Mutating a nanobody against a Runella PqqD family protein

The target is a PqqD family protein from Runella.

Target sequence: MDISPTQKFKLSSNQVSSSLDNETIILNHDAGVYYGLDEVGTLVWEQLQQNPATVEELTKVIVEEFDIDESTCENDIKALLKELMDEKLVEPVY

Starting nanobody, numbered sequentially along its chain: QVQLVESGGGLVQAGGSLRLSCAASGRTSSIYSMGWFRQAQGKEREFVATIAWTRRLKYYTNSVKGRFTISRDDATNTVYLQMNSLKPEDTAIYYCAASESEDIDGITDDTGYDYWGQGTQVTVSS

Computed backbone of the complex, before any changes:
């Protein structure tokens, strides 16, 4: 879990997403499953849809919209990005 | 040493809703993922939904697209399955499952889960 402060992340090109109620639904081209993101995860996803972003940039956006401690939020975003990368929904930008 | 107890099953008309609950007890600090499988009469048990350790990423089988929502309450170690727009095809015994693995190979495969509840019956009439 070594994430450089300057490491940017972007959405993978092999997926499509849409909003359903208060959840984001994600489909990749090979999935026998759909993925869902809660409100916080949805805002992270929406930010990445606009531009690649670092953990710090995502954390700033999330703490402005939700009453979450900044260090807790940063750790949650790192864990979420790792899960999304494991599922090939997000990739690092080099 | 984890026990899973399901509740909330029952009989409902097509188009209706049910909310399943699964309460975990025992050594729950070792649980990374919790989810639901179901088994209709005469069929193999199939994956329904799982919520990951972070509670941000959720996994759903295609057939419940947009109708089911999984959630988790860490304070009570309880996972919920909100089932809306129910169809007769959703009739099954629903099993709660939990995994101690941070990296579940085949999150849709029942072999990736270490603990199972006894199941709760959901019956959807037409």
């Amino acid at each position: 879990m070594d994430i450089s402060p300057t490491q940017k992340f972007k959405l993978s090109s092999n997926q499509v997403s849409s909003s359903l109620d208060n959840e984001t639904i994600i489909l990749n081209h090979d999935a026998g499953v759909y993925y869902g993101l809660d409100e916080v995860g949805t805002l992270v996803w929406e930010q990445l849809q606009q531009n690649p972003a670092t953990v710090e940039e995502l954390t700033k956006v999330i703490v402005e919209e939700f009453d979450i401690d900044e260090s807790t939020c940063e750790n949650d975003i790192k864990a979420l990005l790792k899960e999304l990368m494991d599922e090939k929904l997000v990739e690092p930008v080099y | 040493q984890v026990q899973l107890v399901e509740s909330g099953g029952g009989l409902v008309q097509a188009g209706g809703s049910l909310r399943l609950s699964c309460a975990a007890s025992g050594r729950t600090s070792s649980i990374y993922s919790m989810g639901w499988f179901r088994q209709a009469q005469g069929k193999e048990r199939e994956f329904v939904a799982t919520i990951a350790w972070t509670r941000r990423l959720k996994y759903y089988t295609n057939s419940v697209k947009g109708r089911f929502t999984i959630s988790r309450d860490d304070a009570t170690n309880t996972v919920y399955l909100q089932m809306n727009s129910l169809k007769p095809e959703d009739t099954a015994i629903y099993y709660c499952a939990a995994s101690e693995s941070e990296d579940i190979d085949g999150i849709t495969d029942d072999t990736g889960y270490d603990y199972w509840g006894q199941g709760t019956q959901v019956t959807v009439s037409s």

All structures and binding outcomes here are predictions, with no experiment behind them.

Q: What does the mutation R56H do in the nanobody's CDR2?

A: The variant ranks about the same, so the starting design remains the current lead. R56 forms salt bridges with target D38 and D76. Histidine gives these up but hydrogen-bonds to D38 and reaches target L80, while keeping the backbone bond to D38 and the contact with target V40. The gains and losses appear to balance.

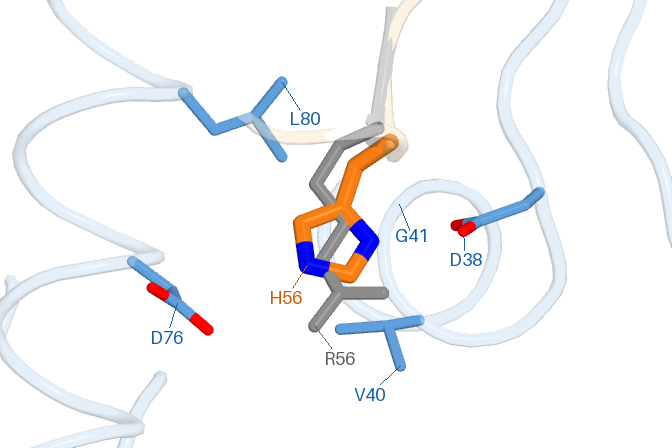
R56H near target D38, V40, D76 and L80, with the old side chain gray, the new one orange and the target's residues blue. In every panel, a dashed line is a polar contact in that particular model; a bond that most other predictions lack is treated as absent in the text.

Q: How does L57V in CDR2 fare alongside D103G in CDR3?

A: It ranks worse, and the model cannot place it reliably. L57 nestles among target Y35, L37, E83 and L84, whereas D103 has no stable contact. Valine may be too short for this largely hydrophobic pocket, though the glycine could also contribute.

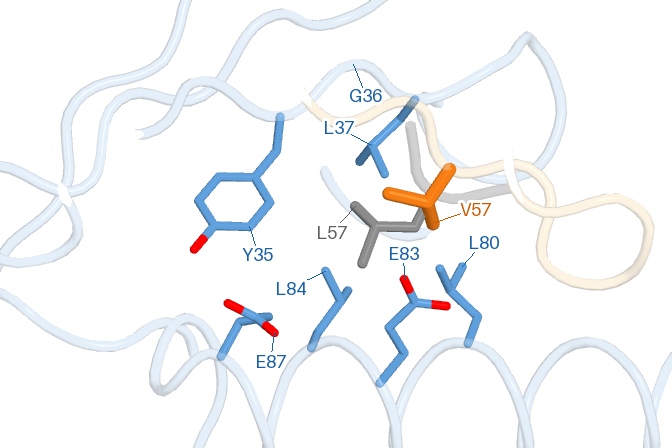
L57V beside target Y35, L37, E83 and L84.

Q: What happens with R55K, R56K and L57F, all in CDR2?

A: The modelled interaction gets much weaker, and no dependable pose emerges. R55 has no lasting contact to lose, and lysine preserves the charge at 56. That makes phenylalanine, crowding leucine's pocket, a plausible but unproven cause.

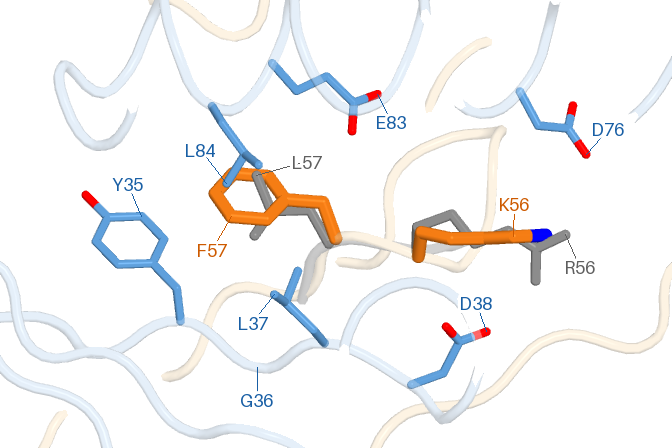
L57F and R56K with target Y35, L37, D38, D76 and L84.

Q: What about R55H and L57Y, with T108I in CDR3?

A: This variant is far less likely to bind, by the model, which leaves its placement uncertain. In the current lead, T108 only grazes target V33. The clearest suspect is again position 57, where tyrosine brings both bulk and a hydroxyl.

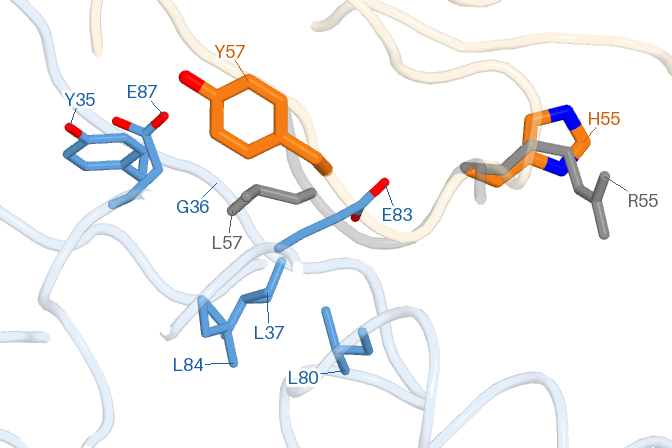
L57Y and R55H, overlaid on the earlier design's pose, near target Y35, L37, E83 and L84.

Q: How does CDR2 respond to T54N, L57H and K58Q?

A: The modelled interface deteriorates sharply, with no trustworthy pose. Beforehand, T54 just brushes target A79, and K58 lies against target G36, bonding backbone to backbone. Glutamine could in principle keep that bond, but a polar histidine seems a poor substitute for leucine. The effects cannot be separated.

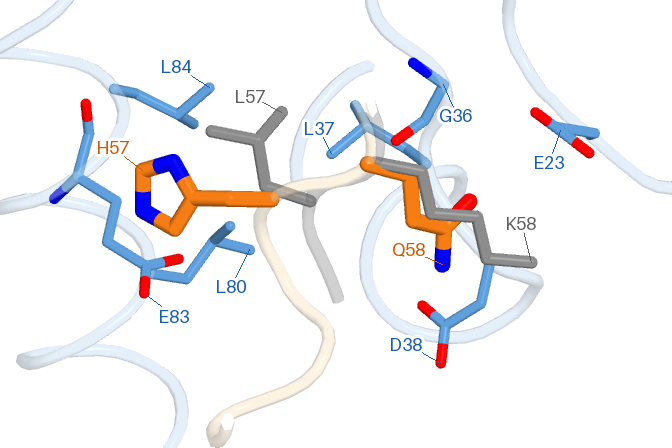
L57H and K58Q, overlaid on the earlier design's pose, near target G36, L37, E83 and L84.

Q: What does Y59M do alone in CDR2?

A: It ranks better and becomes the current lead. Methionine rests against target Y35 and E87, as tyrosine does. Elsewhere, binder A52 and W53 gain contacts with target E83, and W53 with target A79. Binder K58 loses its packing against target G36, and N62 a hydrogen bond to target G32. The slimmer, flexible side chain may let CDR2 settle closer to the helix carrying E83.

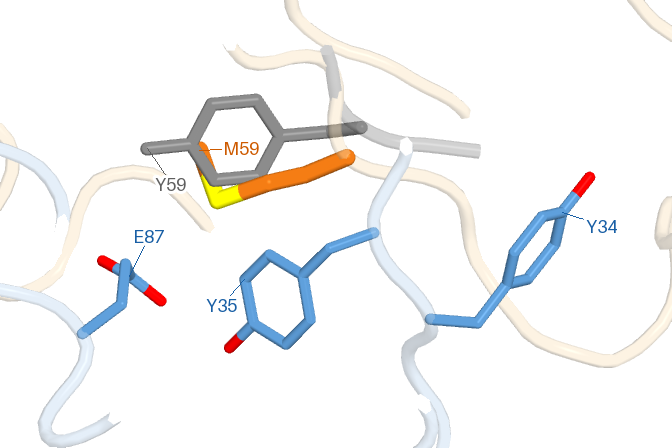
Y59M next to target Y34, Y35 and E87.

Q: What if R56H is combined with D103P and I104T in CDR3?

A: The modelled interaction gets stronger, and all three mutations are carried forward. H56 replaces arginine's salt bridges with hydrogen bonds to target D38 and D76, and touches target L80. In the previous lead, D103 pairs with target K82 but sits near the like-charged target D86, while I104 contacts target E83, D86 and E87. Neither replacement holds a stable contact. Relieving charge repulsion might help, but no single mutation can take the credit.

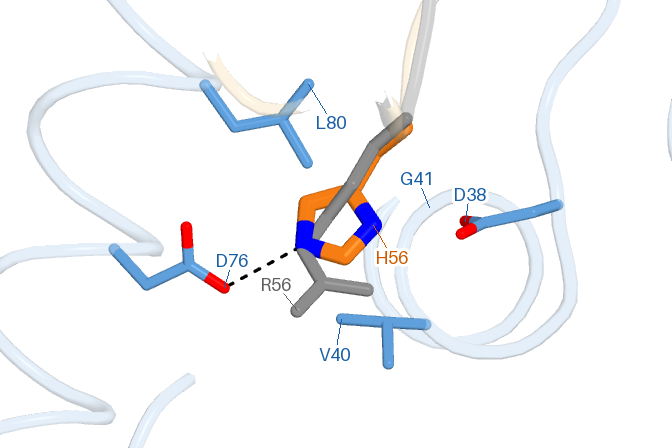
R56H among target D38, V40, D76 and L80.

Q: How do A52N, L57M and K58D work together in CDR2?

A: The variant ranks much worse. N52 adds a hydrogen bond to target E83, M57 keeps leucine's partners, and D58 adds a bond to the target's G36 backbone. However, binder W53 and T54 lose their backbone hydrogen bonds to E83. The loop may be displaced, and swapping lysine for aspartate may be costly against so acidic a target.

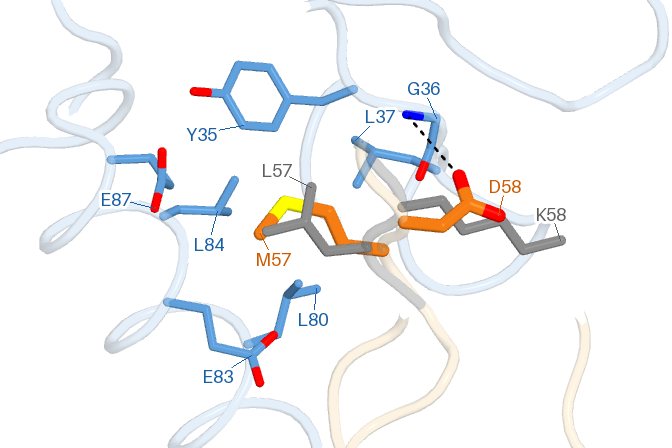
L57M and K58D near target Y35, G36, L37, E83 and L84.

Q: What follows from Y32S in CDR1, with R55F and L57Y?

A: Binding becomes much less likely, by the model, and no reliable pose is found. Serine replaces a tyrosine that hydrogen-bonds to target D86, and phenylalanine replaces an arginine that hardly meets target D38. Every ring tried at 57 coincides with an unsettled complex, suggesting a poor fit, though none is tested alone.

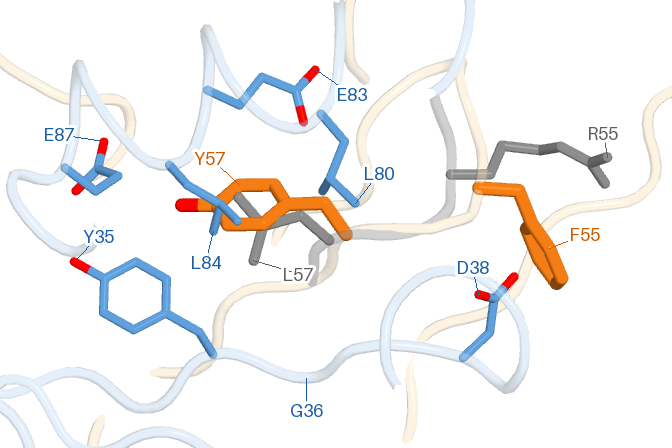
L57Y and R55F near target Y35, D38, E83 and L84.

Q: What does L57I do by itself?

A: The modelled interface deteriorates. Isoleucine keeps target L37, E83 and L84 and gains L80, but loses Y35. Binder W53 also loses its hold on target A79 and E83. Since the two side chains are isomers, the pocket seems to select for shape as well as hydrophobicity.

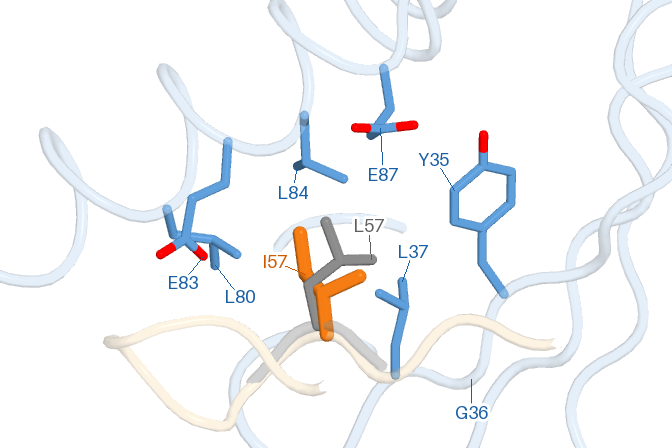
L57I among target Y35, L37, L80, E83 and L84.

Q: How does Y32A fare with W53F and T54M in CDR2?

A: The modelled interaction weakens greatly. A32 and F53 make no stable target contact. In the current lead, T54 sits against target A79, L80 and E83 and hydrogen-bonds to E83 through both backbone and side chain. M54 touches only target D76 and A79, and binder H56 loses its bond to D76. Losing threonine's small, polar anchor is a likely contributor.

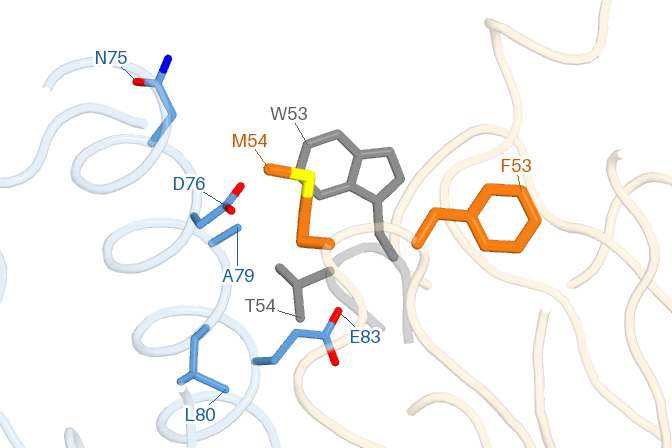
T54M and W53F near target D76, A79, L80 and E83.

Q: What about Y32S alone?

A: The ranking is essentially unchanged, and the current lead stays. Serine loses the hydrogen bond to target D86, which therefore looks dispensable. This points toward the CDR2 mutations as the trouble in the earlier variants that also change position 32.

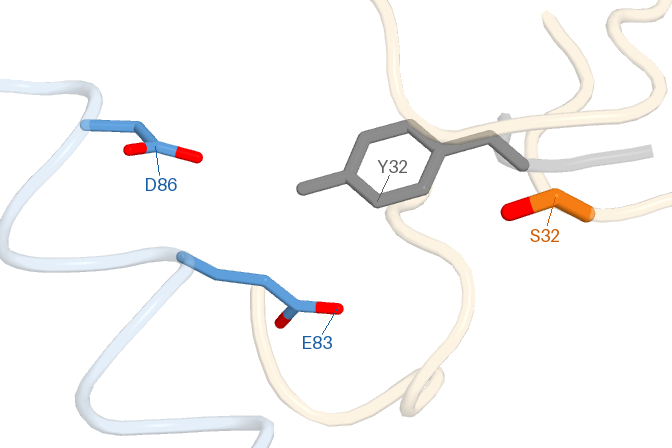
Y32S with target E83 and D86.

Q: What do A52Y, W53E and H56P do to CDR2?

A: The variant ranks far worse, and the model cannot settle on a pose. Tyrosine adds bulk where A52 meets target E83, and glutamate brings negative charge near that same acid. Proline lacks both a backbone NH and histidine's polar ring, so it could disrupt bonding to target D38 and D76. Any of these could be responsible.

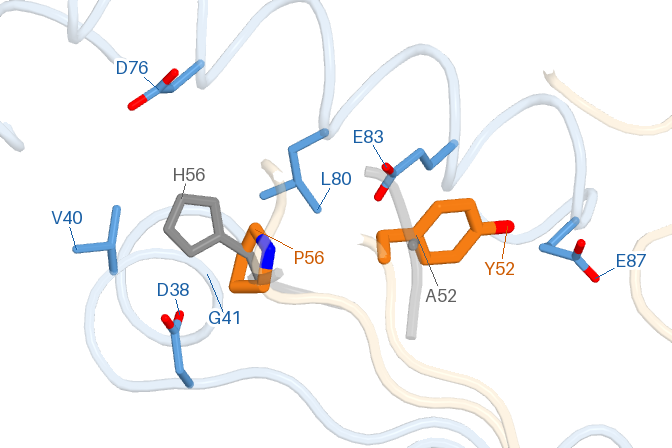
H56P and A52Y near target D38, V40, D76 and E83.

Q: What happens with W53K and R55G in CDR2?

A: This variant is more likely to bind, by the model, and becomes the current lead. K53 keeps the backbone hydrogen bond to target E83 while giving up tryptophan's contact with target A79. G55, like arginine, only skims target D38. The contacts do not explain the gain, though lysine may suit the acidic surroundings and glycine may ease the loop's turn.

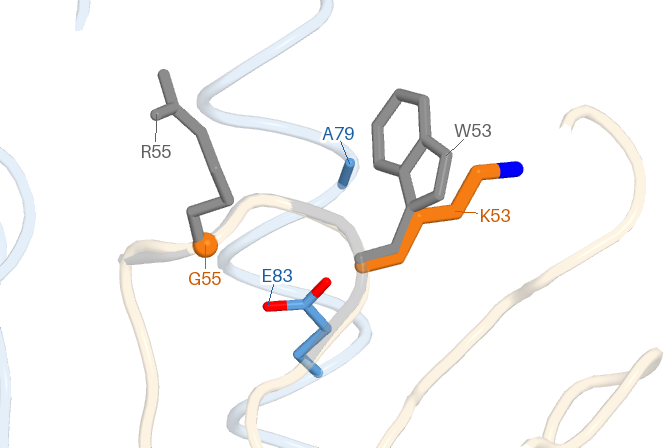
W53K and R55G with target A79 and E83.

Q: How does A52I fare with P103D, which restores the original CDR3 aspartate?

A: The modelled interface improves, and both mutations join the current lead. I52 lies against target E83, perhaps more snugly than alanine. D103 only brushes target K82 and D86, but its neighbors engage: binder T104 contacts D86 and hydrogen-bonds to target E87, while binder E102 bonds to K82 through its backbone and no longer sits near the like-charged D86. Either mutation could drive the gain.

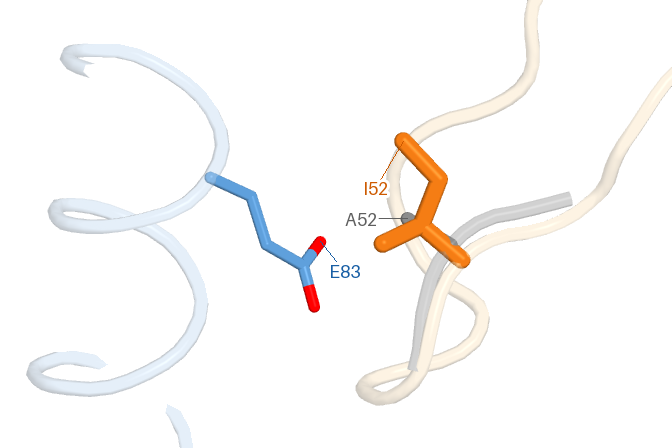
A52I beside target E83.

Q: What is the effect of H56M in CDR2 with T108V in CDR3?

A: The modelled interaction becomes far weaker. M56 keeps the backbone bond to target D38 and the contacts with V40 and L80, but loses the side-chain hydrogen bonds to D38 and D76. Binder T54 also loses target A79, L80 and its backbone bond to E83, although binder Y32 gains E83. Since V108 grazes target V33 just as threonine does, the loss of polarity at 56 is the likelier cause.

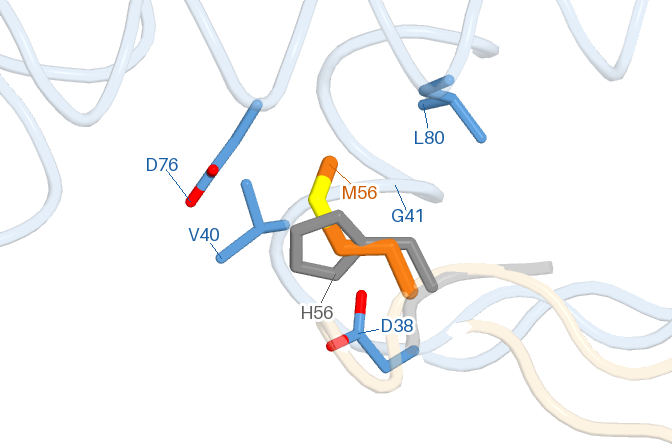
H56M among target D38, V40, D76 and L80.

The best design overall carries A52I, W53K, R55G, R56H, Y59M and I104T. It ranks far better than the start, and its interface is predicted with confidence.

Final sequence: QVQLVESGGGLVQAGGSLRLSCAASGRTSSIYSMGWFRQAQGKEREFVATIIKTGHLKMYTNSVKGRFTISRDDATNTVYLQMNSLKPEDTAIYYCAASESEDTDGITDDTGYDYWGQGTQVTVSS

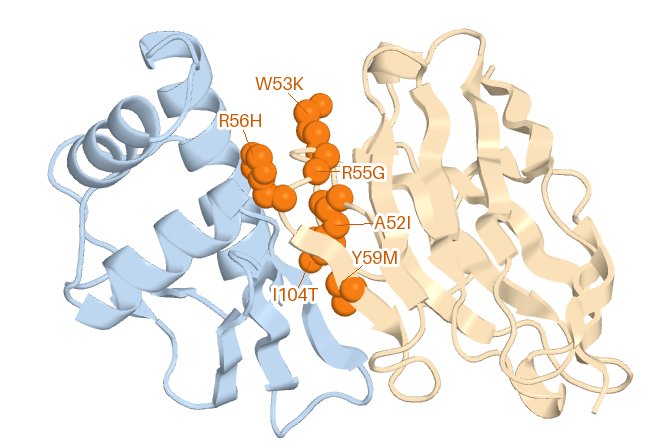
The whole final complex, with the target pale blue, the nanobody pale orange and side chains that differ from the start as orange spheres.

Against this target, the predictions favor an interface carried by CDR2 and the adjoining framework, with binder H56, K58, Y60 and N62 bonding backbone to backbone with target D38, G36, Y34 and G32. They favor leucine at binder position 57, in the pocket of target Y35, L37, E83 and L84, and methionine over tyrosine at 59. Position 56 appears to need a hydrogen-bond donor, such as histidine or arginine, facing target D38 and D76, and 54 a small polar threonine against target E83.

Binder I52, K53 and G55, and CDR3 contacts with target K82, D86 and E87, belong to the best-ranked design, but their separate contributions are unknown. The predictions disfavor isoleucine at 57. With less certainty, because the mutations come in groups, they also argue against valine or rings at 57, methionine at 54 or 56, proline at 56, and new acidic side chains in CDR2.